Engineer: The target is a MATH domain-containing protein from Brassica cretica: MQQVLPCDTFNNPDNGYIFEGGQCEFGVDVIVAPPLTNWEVLSFTEKYSDPKFSWTIKKISELKEDVTSRTFSMGGKKWVLKLYPKGDPTTDGKWLSVFLYLADCDKPKADEKIFVQANMRVLSPLGSNHFKLQMETWYTEQTPAWGWSRFLSLAELGKVYLDKEDMLKVEIEFKVVSATKYSPII

The starting design is a 70-residue minibinder: GREVILNYDFEPDGTLIVTVPNGDFTDKEIYTIIKFAEQEYREYYGTDGPLEVEVSRTDDGDLQITIRIA

Predicted starting complex, target first:
């Protein structure tokens, strides 16, 4: 993908407003510098006021269809969790499926990649020995969701992780949310 | 948020050199930079195999990440 923005030079990024040096491009039959292509700018979230989002699902044994959490903010992005109490269509009905989605308002642009490192947990009602899987993945325009079809077996869920009131508590803890801000690479 | 510039030099021999302007980076930031660099390597060279990654500093203090096929 070639970027076409304000005049560019071989070594100038065609990034946003604070990197607007060399923004012109010219065609082959005029004085045209090729687009600058071999850099990107990453953003890092330096402070998380609350790196965790917790979601309590009531009457979990009675749910047959997927359920979606409220939208929450983390790392400068908006997210939702989606949970399949009896597993997504790729499973045999014996699994809990859990996915983390970018909210529709934050769908990545074609040139944006969002790197996420997070822990997805099901909390034990005993207060310790929570179930945990670690997520490390990219969210892109093509891939706005990530998770596990086979997060936790329903047999284990029922033995250990449901409380007396048939409630399931899910928690996601973000370690890293980092996104490309500008990416004129080739 | 903090913004970090990654400069990529794709060598003809299949080595990628990533230079990040001088700065203090946490281990978590370096790890994340490496992950983005590996993704760019795979996209540019079209490979899913194991990679070797070396982290160093230039004489000017820039972070340098070198990636090649393992």
């Amino acid at each position: 993908m070639q970027q076409v923005l304000p005049c560019d030079t071989f070594n100038n990024p065609d990034n946003g407003y604070i990197f607007e040096g060399g923004q012109c491009e010219f065609g082959v039959d005029v004085i045209v510098a090729p687009p600058l292509t071999n850099w990107e700018v990453l953003s890092f979230t330096e402070k998380y006021s609350d790196p965790k989002f917790s979601w309590t699902i009531k009457k979990i044994s009675e749910l047959k269809e997927d359920v979606t959490s409220r939208t929450f903010s983390m790392g400068g992005k908006k997210w939702v969790l989606k949970l399949y109490p009896k597993g997504d269509p790729t499973t045999d009905g014996k699994w809990l499926s859990v996915f983390l989605y970018l909210a529709d308002c934050d769908k990545p642009k074609a040139d944006e990649k969002i790197f996420v490192q997070a822990n997805m947990r099901v909390l034990s009602p005993l207060g310790s020995n929570h179930f945990k899987l670690q997520m490390e993945t990219w969210y892109t325009e093509q891939t706005p969701a990530w998770g596990w079809s086979r997060f936790l077996s329903l047999a284990e869920l029922g033995k250990v992780y449901l409380d007396k009131e048939d409630m399931l508590k899910v928690e996601i803890e973000f370690k890293v949310v980092s996104a490309t801000k500008y990416s004129p690479i080739i | 948020g903090r913004e970090v510039i990654l400069n990529y030099d794709f060598e003809p021999d299949g080595t990628l050199i990533v230079t990040v302007p001088n700065g203090d980076f946490t281990d978590k930031e370096i790890y994340t930079i490496i992950k983005f660099a590996e993704q760019e390597y795979r996209e540019y060279y079209g490979t899913d195999g194991p990679l070797e990654v070396e982290v160093s500093r230039t004489d000017d203090g820039d972070l340098q990440i070198t990636i090649r096929i393992a």

How does it sit?

Analyst: Its first strand pairs with the target's, forming backbone hydrogen bonds from Arg2, Val4, Leu6 and Tyr8 to target Phe44, Leu42, Glu40 and Asn38. Its first helix lies across the target's sheet, with binder Phe36 against target Leu42 and Phe115 and binder Lys35 salt-bridged to target Glu136. All structures and binding outcomes here are computed, not measured.

Engineer: What would you expect leucine 6 to methionine to do to binding?

Analyst: Probably weaken it. Met6 keeps the backbone bond to target Glu40 and the packing on target Leu42, while small contacts change elsewhere. A more flexible side chain may fit less snugly, but the contacts give no clear cause.

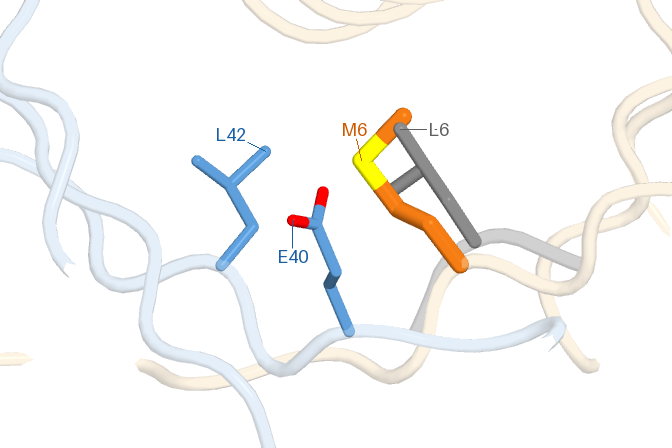
Leucine 6 to methionine beside target Glu40 and Leu42, with the old side chain gray, the new orange and target residues blue. Only one of the repeated predictions is pictured each time, with dashes for its possible hydrogen bonds; the text counts only contacts that most of the models share.

Engineer: How does a candidate with asparagine 7 to phenylalanine, glutamate 29 to glutamine and glutamate 40 to asparagine compare?

Analyst: It is predicted to bind more tightly and becomes the incumbent. Phe7 rests on target Trp39, which Asn7 only grazes, and Gln29 stays on target Phe44. Binder Glu40 has a salt bridge to target Lys113 but sits near the target's own Glu40; Asn40 hydrogen-bonds to both. Added packing and relieved repulsion may each contribute, though no substitution is isolated.

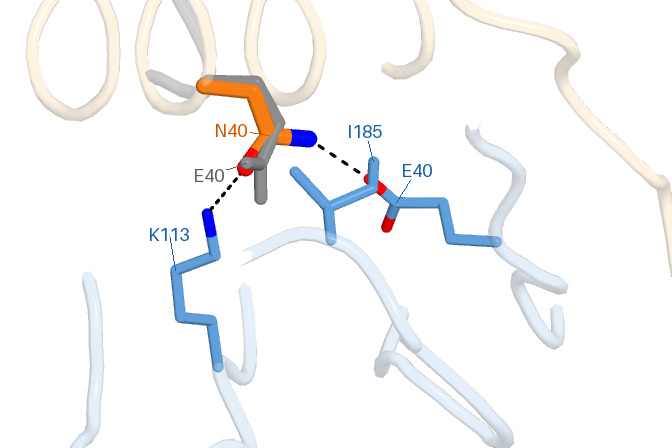
Glutamate 40 to asparagine near target Glu40, Lys113 and Ile185, with the old binder overlaid on the new pose.

Engineer: Does phenylalanine 36 to leucine retain, exceed or fall short of the incumbent's binding?

Analyst: It falls far short in the prediction. Leu36 still reaches target Leu42, Trp138 and Thr180 but loses Lys113, Phe115, Ser178 and Ala179, and the pose shifts. Leucine seems too small to replace the broad ring.

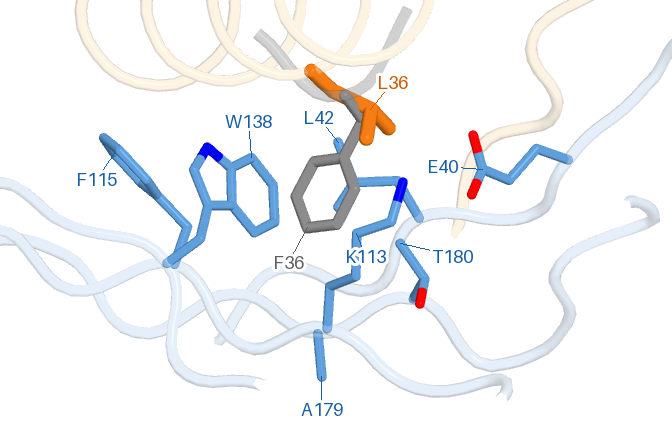
Phenylalanine 36 to leucine among target Leu42, Lys113, Phe115 and Trp138.

Engineer: Is binding better with leucine 6 to phenylalanine, tyrosine 31 to proline and threonine 32 to isoleucine?

Analyst: No, it is modelled as much worse, and the binder moves. Phe6 keeps leucine's contacts, Pro31 loses tyrosine's hydrogen bond to target Glu136, and Ile32 trades target Phe115 for Val176. Proline can disrupt a helix, making it a suspect, though not a proven one.

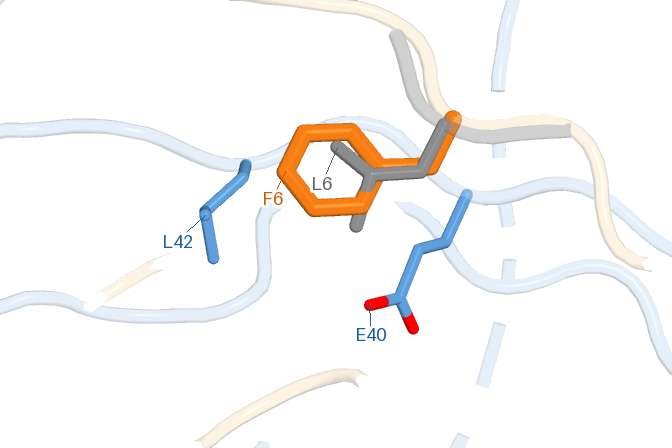
Leucine 6 to phenylalanine by target Glu40 and Leu42, with the old binder overlaid on the new pose.

Engineer: Do phenylalanine 36 to histidine, aspartate 48 to asparagine and glycine 49 to glutamate hurt or help?

Analyst: They hurt predicted binding. His36 gains a hydrogen bond to target Ser178 but loses target Lys113 and Thr180. The smaller, more polar ring may fill this site poorly. Binder positions 48 and 49 make no lasting target contact, though replacing a loop glycine could affect the fold.

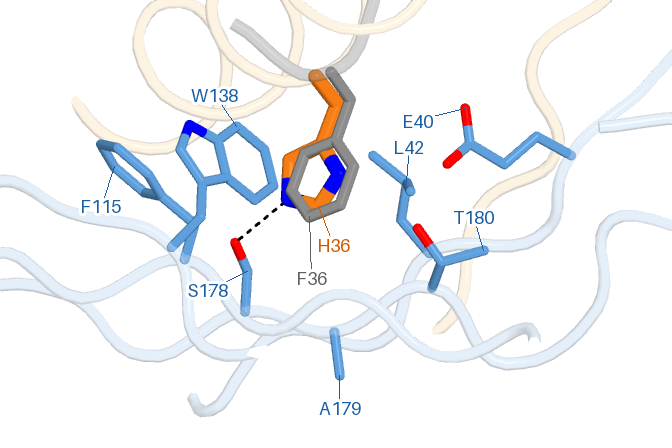
Phenylalanine 36 to histidine near target Leu42, Phe115, Trp138 and Ser178.

Engineer: Can asparagine 22 to aspartate be regarded as beneficial?

Analyst: No, it is computed to be inconsequential. Neither side chain engages the target from this loop, so the new charge has no evident partner there.

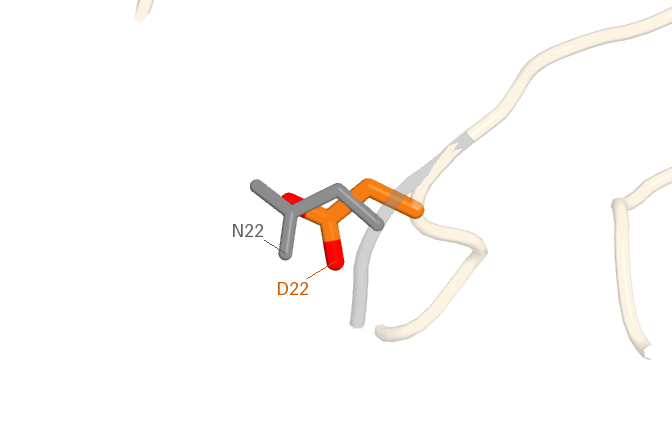
Asparagine 22 to aspartate, with no target residue close enough to draw.

Engineer: What should asparagine 40 to histidine do to binding?

Analyst: Probably nothing. His40 gives up the hydrogen bonds to target Glu40 and Lys113 and only brushes target Thr37 and Glu40. Those bonds therefore appear dispensable.

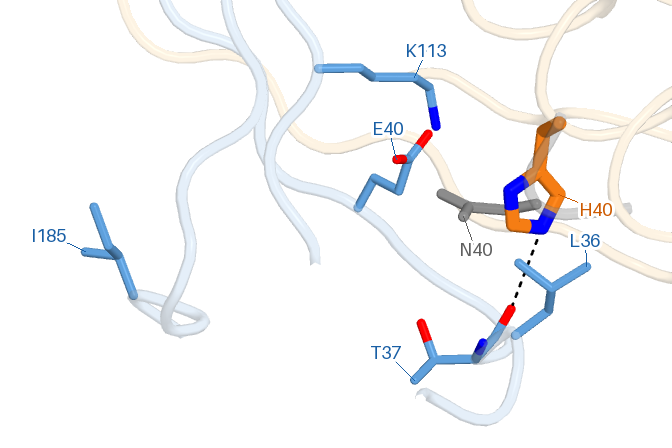
Asparagine 40 to histidine near target Thr37, Glu40 and Lys113.

Engineer: How does the candidate with phenylalanine 7 to arginine, proline 12 to lysine and threonine 32 to methionine bind?

Analyst: Far more weakly than the incumbent, by prediction. Arg7 loses the ring's packing on target Trp39, Lys12 stays clear of the target, and Met32 adds target Val176 to Phe44 and Phe115. Lost aromatic packing or extra bulk at position 32 could be responsible.

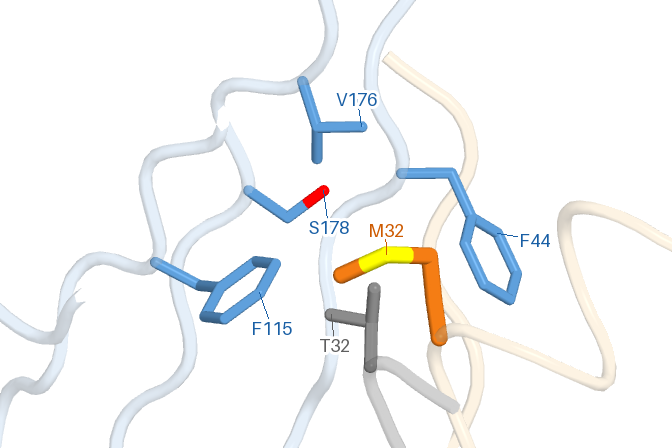
Threonine 32 to methionine among target Phe44, Phe115, Val176 and Ser178.

Engineer: Where does proline 12 to asparagine stand against the incumbent?

Analyst: It retains the predicted binding. Neither residue holds a target contact, and the loop apparently manages without proline's rigidity.

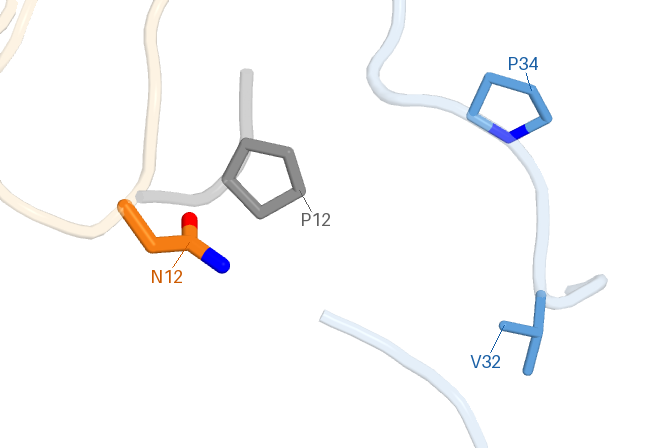
Proline 12 to asparagine, with target Val32 and Pro34.

Engineer: Does binding improve with tyrosine 8 to phenylalanine, proline 12 to aspartate and phenylalanine 36 to leucine?

Analyst: No, it is expected to worsen. Phe8 keeps its backbone pairing but lacks the hydroxyl that bonds to target Glu40, and Asp12 makes no steady contact. Leu36 again loses target Phe115 and Lys113. It is the likely cause, since alone it does even more predicted harm; why the combination softens that is unclear.

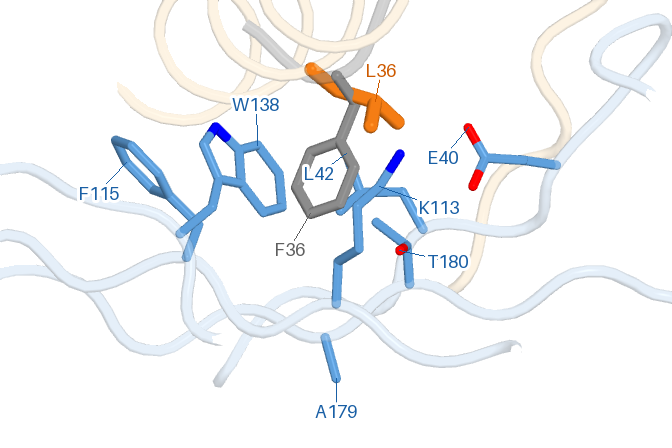
Phenylalanine 36 to leucine, with target Leu42, Lys113, Phe115 and Trp138.

Engineer: Do isoleucine 5 to leucine, tyrosine 31 to histidine and glutamate 43 to tyrosine help or hurt?

Analyst: They hurt, in the model. Leu5 keeps target Trp39 but loses Val41, His31 preserves the hydrogen bond to target Glu136, and Tyr43 skims target Ile186 instead of Lys113. Isoleucine's branching may suit the strand better, but the effects cannot be separated.

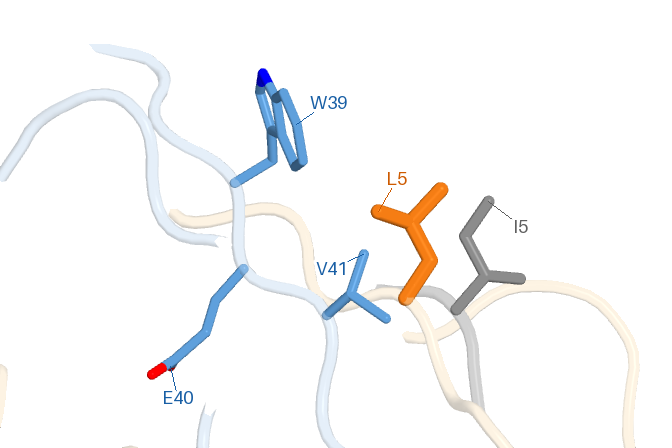
Isoleucine 5 to leucine beside target Trp39, Glu40 and Val41.

Engineer: Is asparagine 40 to phenylalanine beneficial?

Analyst: No, predicted binding is about level, although the pose shifts. Phe40 merely grazes target Glu40 and Lys113. With asparagine, histidine and phenylalanine comparable, any earlier benefit at this position plausibly comes from removing the negative charge.

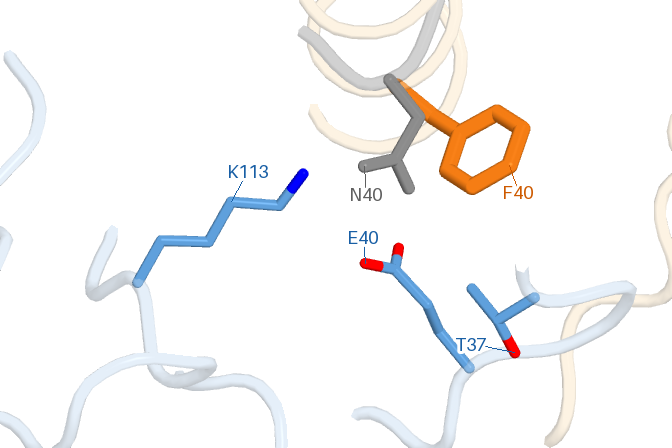
Asparagine 40 to phenylalanine near target Thr37, Glu40 and Lys113, with the old binder overlaid on the new pose.

Engineer: What do you expect from tyrosine 45 to glutamate?

Analyst: Probably no change in binding. The binder settles differently, but this helix position has no stable target contact with either side chain.

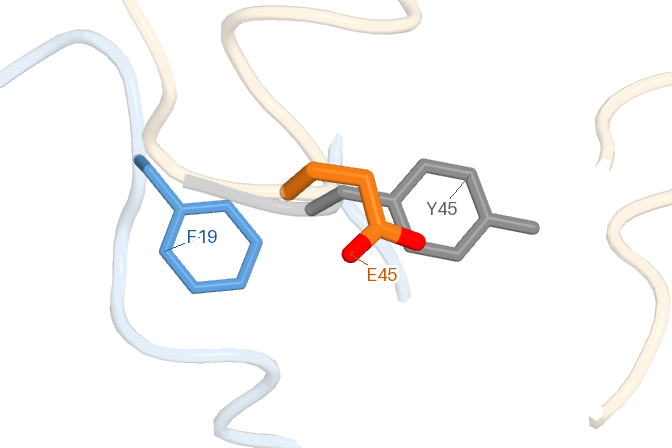
Tyrosine 45 to glutamate, with target Phe19 and the old binder overlaid on the new pose.

Engineer: How does binding compare with lysine 28 to methionine, lysine 35 to valine and glycine 49 to leucine?

Analyst: It is predicted to be weaker. Met28 still meets target Val176, and Leu49 stays off the interface. Val35 keeps target Phe115 and Trp138 but cannot form lysine's salt bridge to Glu136. That loss may matter, as may valine's poor helix propensity or losing the loop glycine.

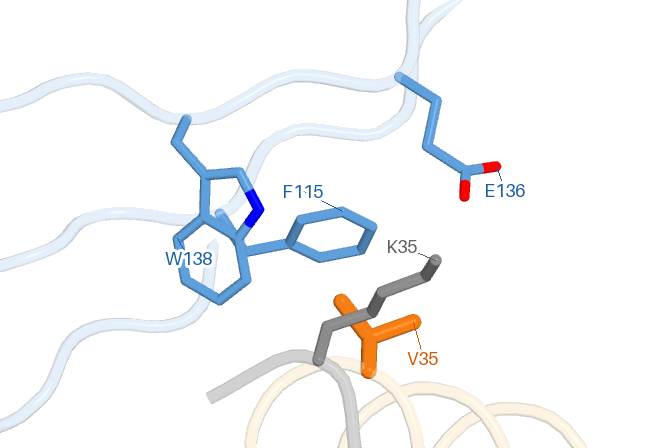
Lysine 35 to valine beside target Phe115, Glu136 and Trp138.

Engineer: Does tyrosine 8 to aspartate match, exceed or fall short of the incumbent?

Analyst: Its computed binding falls short. The backbone bond to target Asn38 survives, but the packing on target Glu40 and Ile185 goes. An acid now sits near that glutamate in place of a hydrogen-bonding hydroxyl, so repulsion probably compounds the loss.

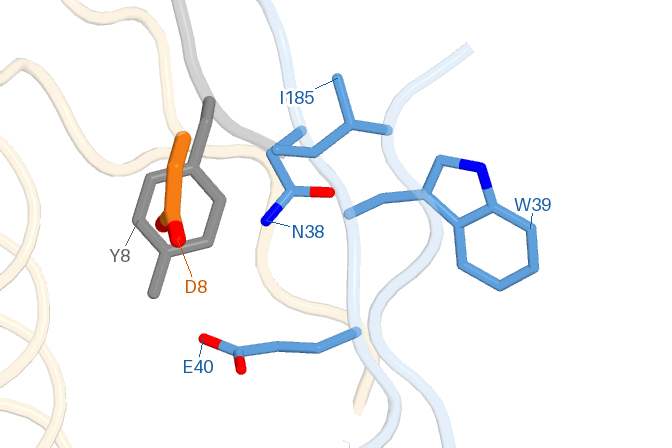
Tyrosine 8 to aspartate near target Asn38, Trp39, Glu40 and Ile185.

Engineer: Does the binder do better with phenylalanine 36 to tyrosine?

Analyst: No, about the same in the prediction. Tyr36 keeps most of the packing and adds hydrogen bonds to the backbone of target Lys113, Phe115 and Ser178. These may only repay the cost of burying a hydroxyl; the large ring seems to be what counts.

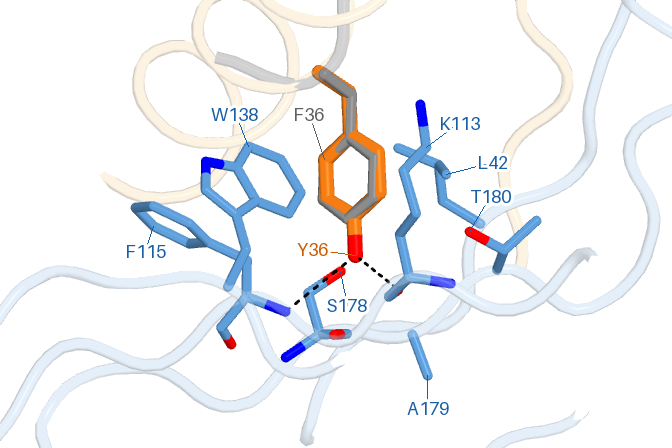
Phenylalanine 36 to tyrosine among target Leu42, Lys113, Phe115, Trp138 and Ser178.

Engineer: Does glutamine 39 to tyrosine hurt or help?

Analyst: It helps predicted binding, and this candidate becomes the incumbent. Gln39 packs only on target Trp138, whereas Tyr39 also lies against target Lys113. A flat ring likely covers the tryptophan and the lysine's hydrocarbon stem better.

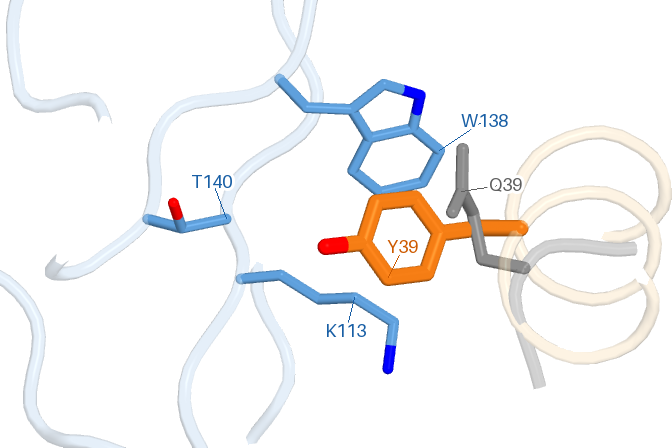
Glutamine 39 to tyrosine near target Lys113, Trp138 and Thr140.

Engineer: Is glutamate 43 to lysine of any benefit?

Analyst: No, it is modelled as making little difference, so the incumbent stays. Glu43 has no steady contact by now, its starting salt bridge to target Lys113 having gone, and Lys43 only skims target Ile185. Charge seems unimportant here.

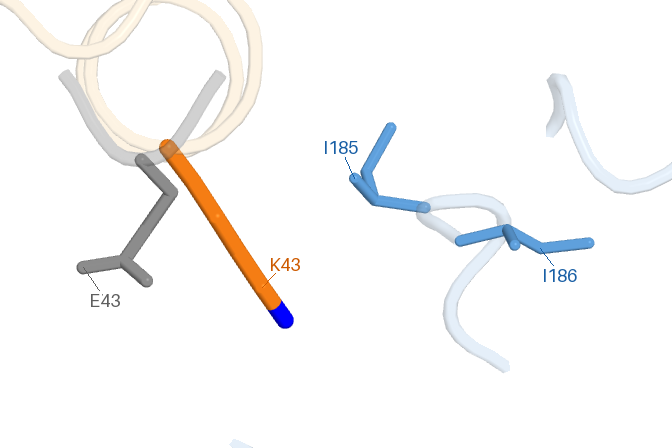
Glutamate 43 to lysine near target Ile185 and Ile186.

Engineer: Which design is best overall?

Analyst: The one carrying Phe7, Gln29, Tyr39 and Asn40, predicted to bind far better than the start, with a confidently modelled interface: GREVILFYDFEPDGTLIVTVPNGDFTDKQIYTIIKFAEYNYREYYGTDGPLEVEVSRTDDGDLQITIRIA

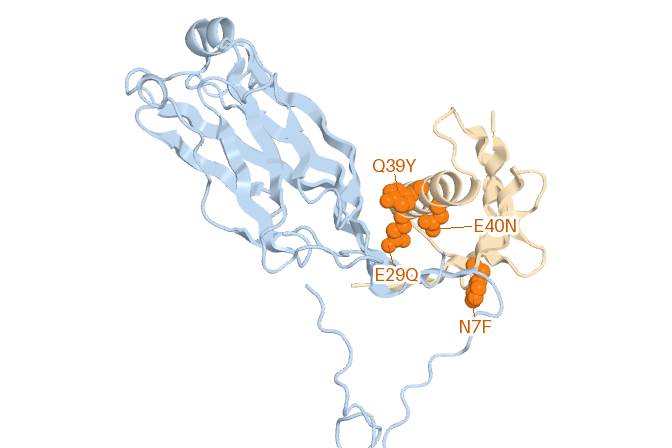
The final complex, with the target pale blue, the binder pale orange and side chains that differ from the start as orange spheres.

Engineer: What does this target want from a binder?

Analyst: The predictions favor a strand paired along target Asn38 to Phe44, with leucine over methionine at binder position 6 and tyrosine over aspartate at 8. On the helix they favor phenylalanine or tyrosine at 36, against target Leu42, Phe115 and Trp138, and tyrosine at 39, against target Lys113 and Trp138.

Evidence from combined substitutions more tentatively supports binder Ile5 and Phe7 on target Trp39, Thr32 on target Phe44 and Phe115, and Tyr31 and Lys35 facing target Glu136. Binder position 40 accepts varied neutral side chains, while 12, 22, 43 and 45 tolerate the single substitutions tried. The predictions argue against a smaller residue at 36, acids near target Glu40 and, less certainly, proline in the binding helix.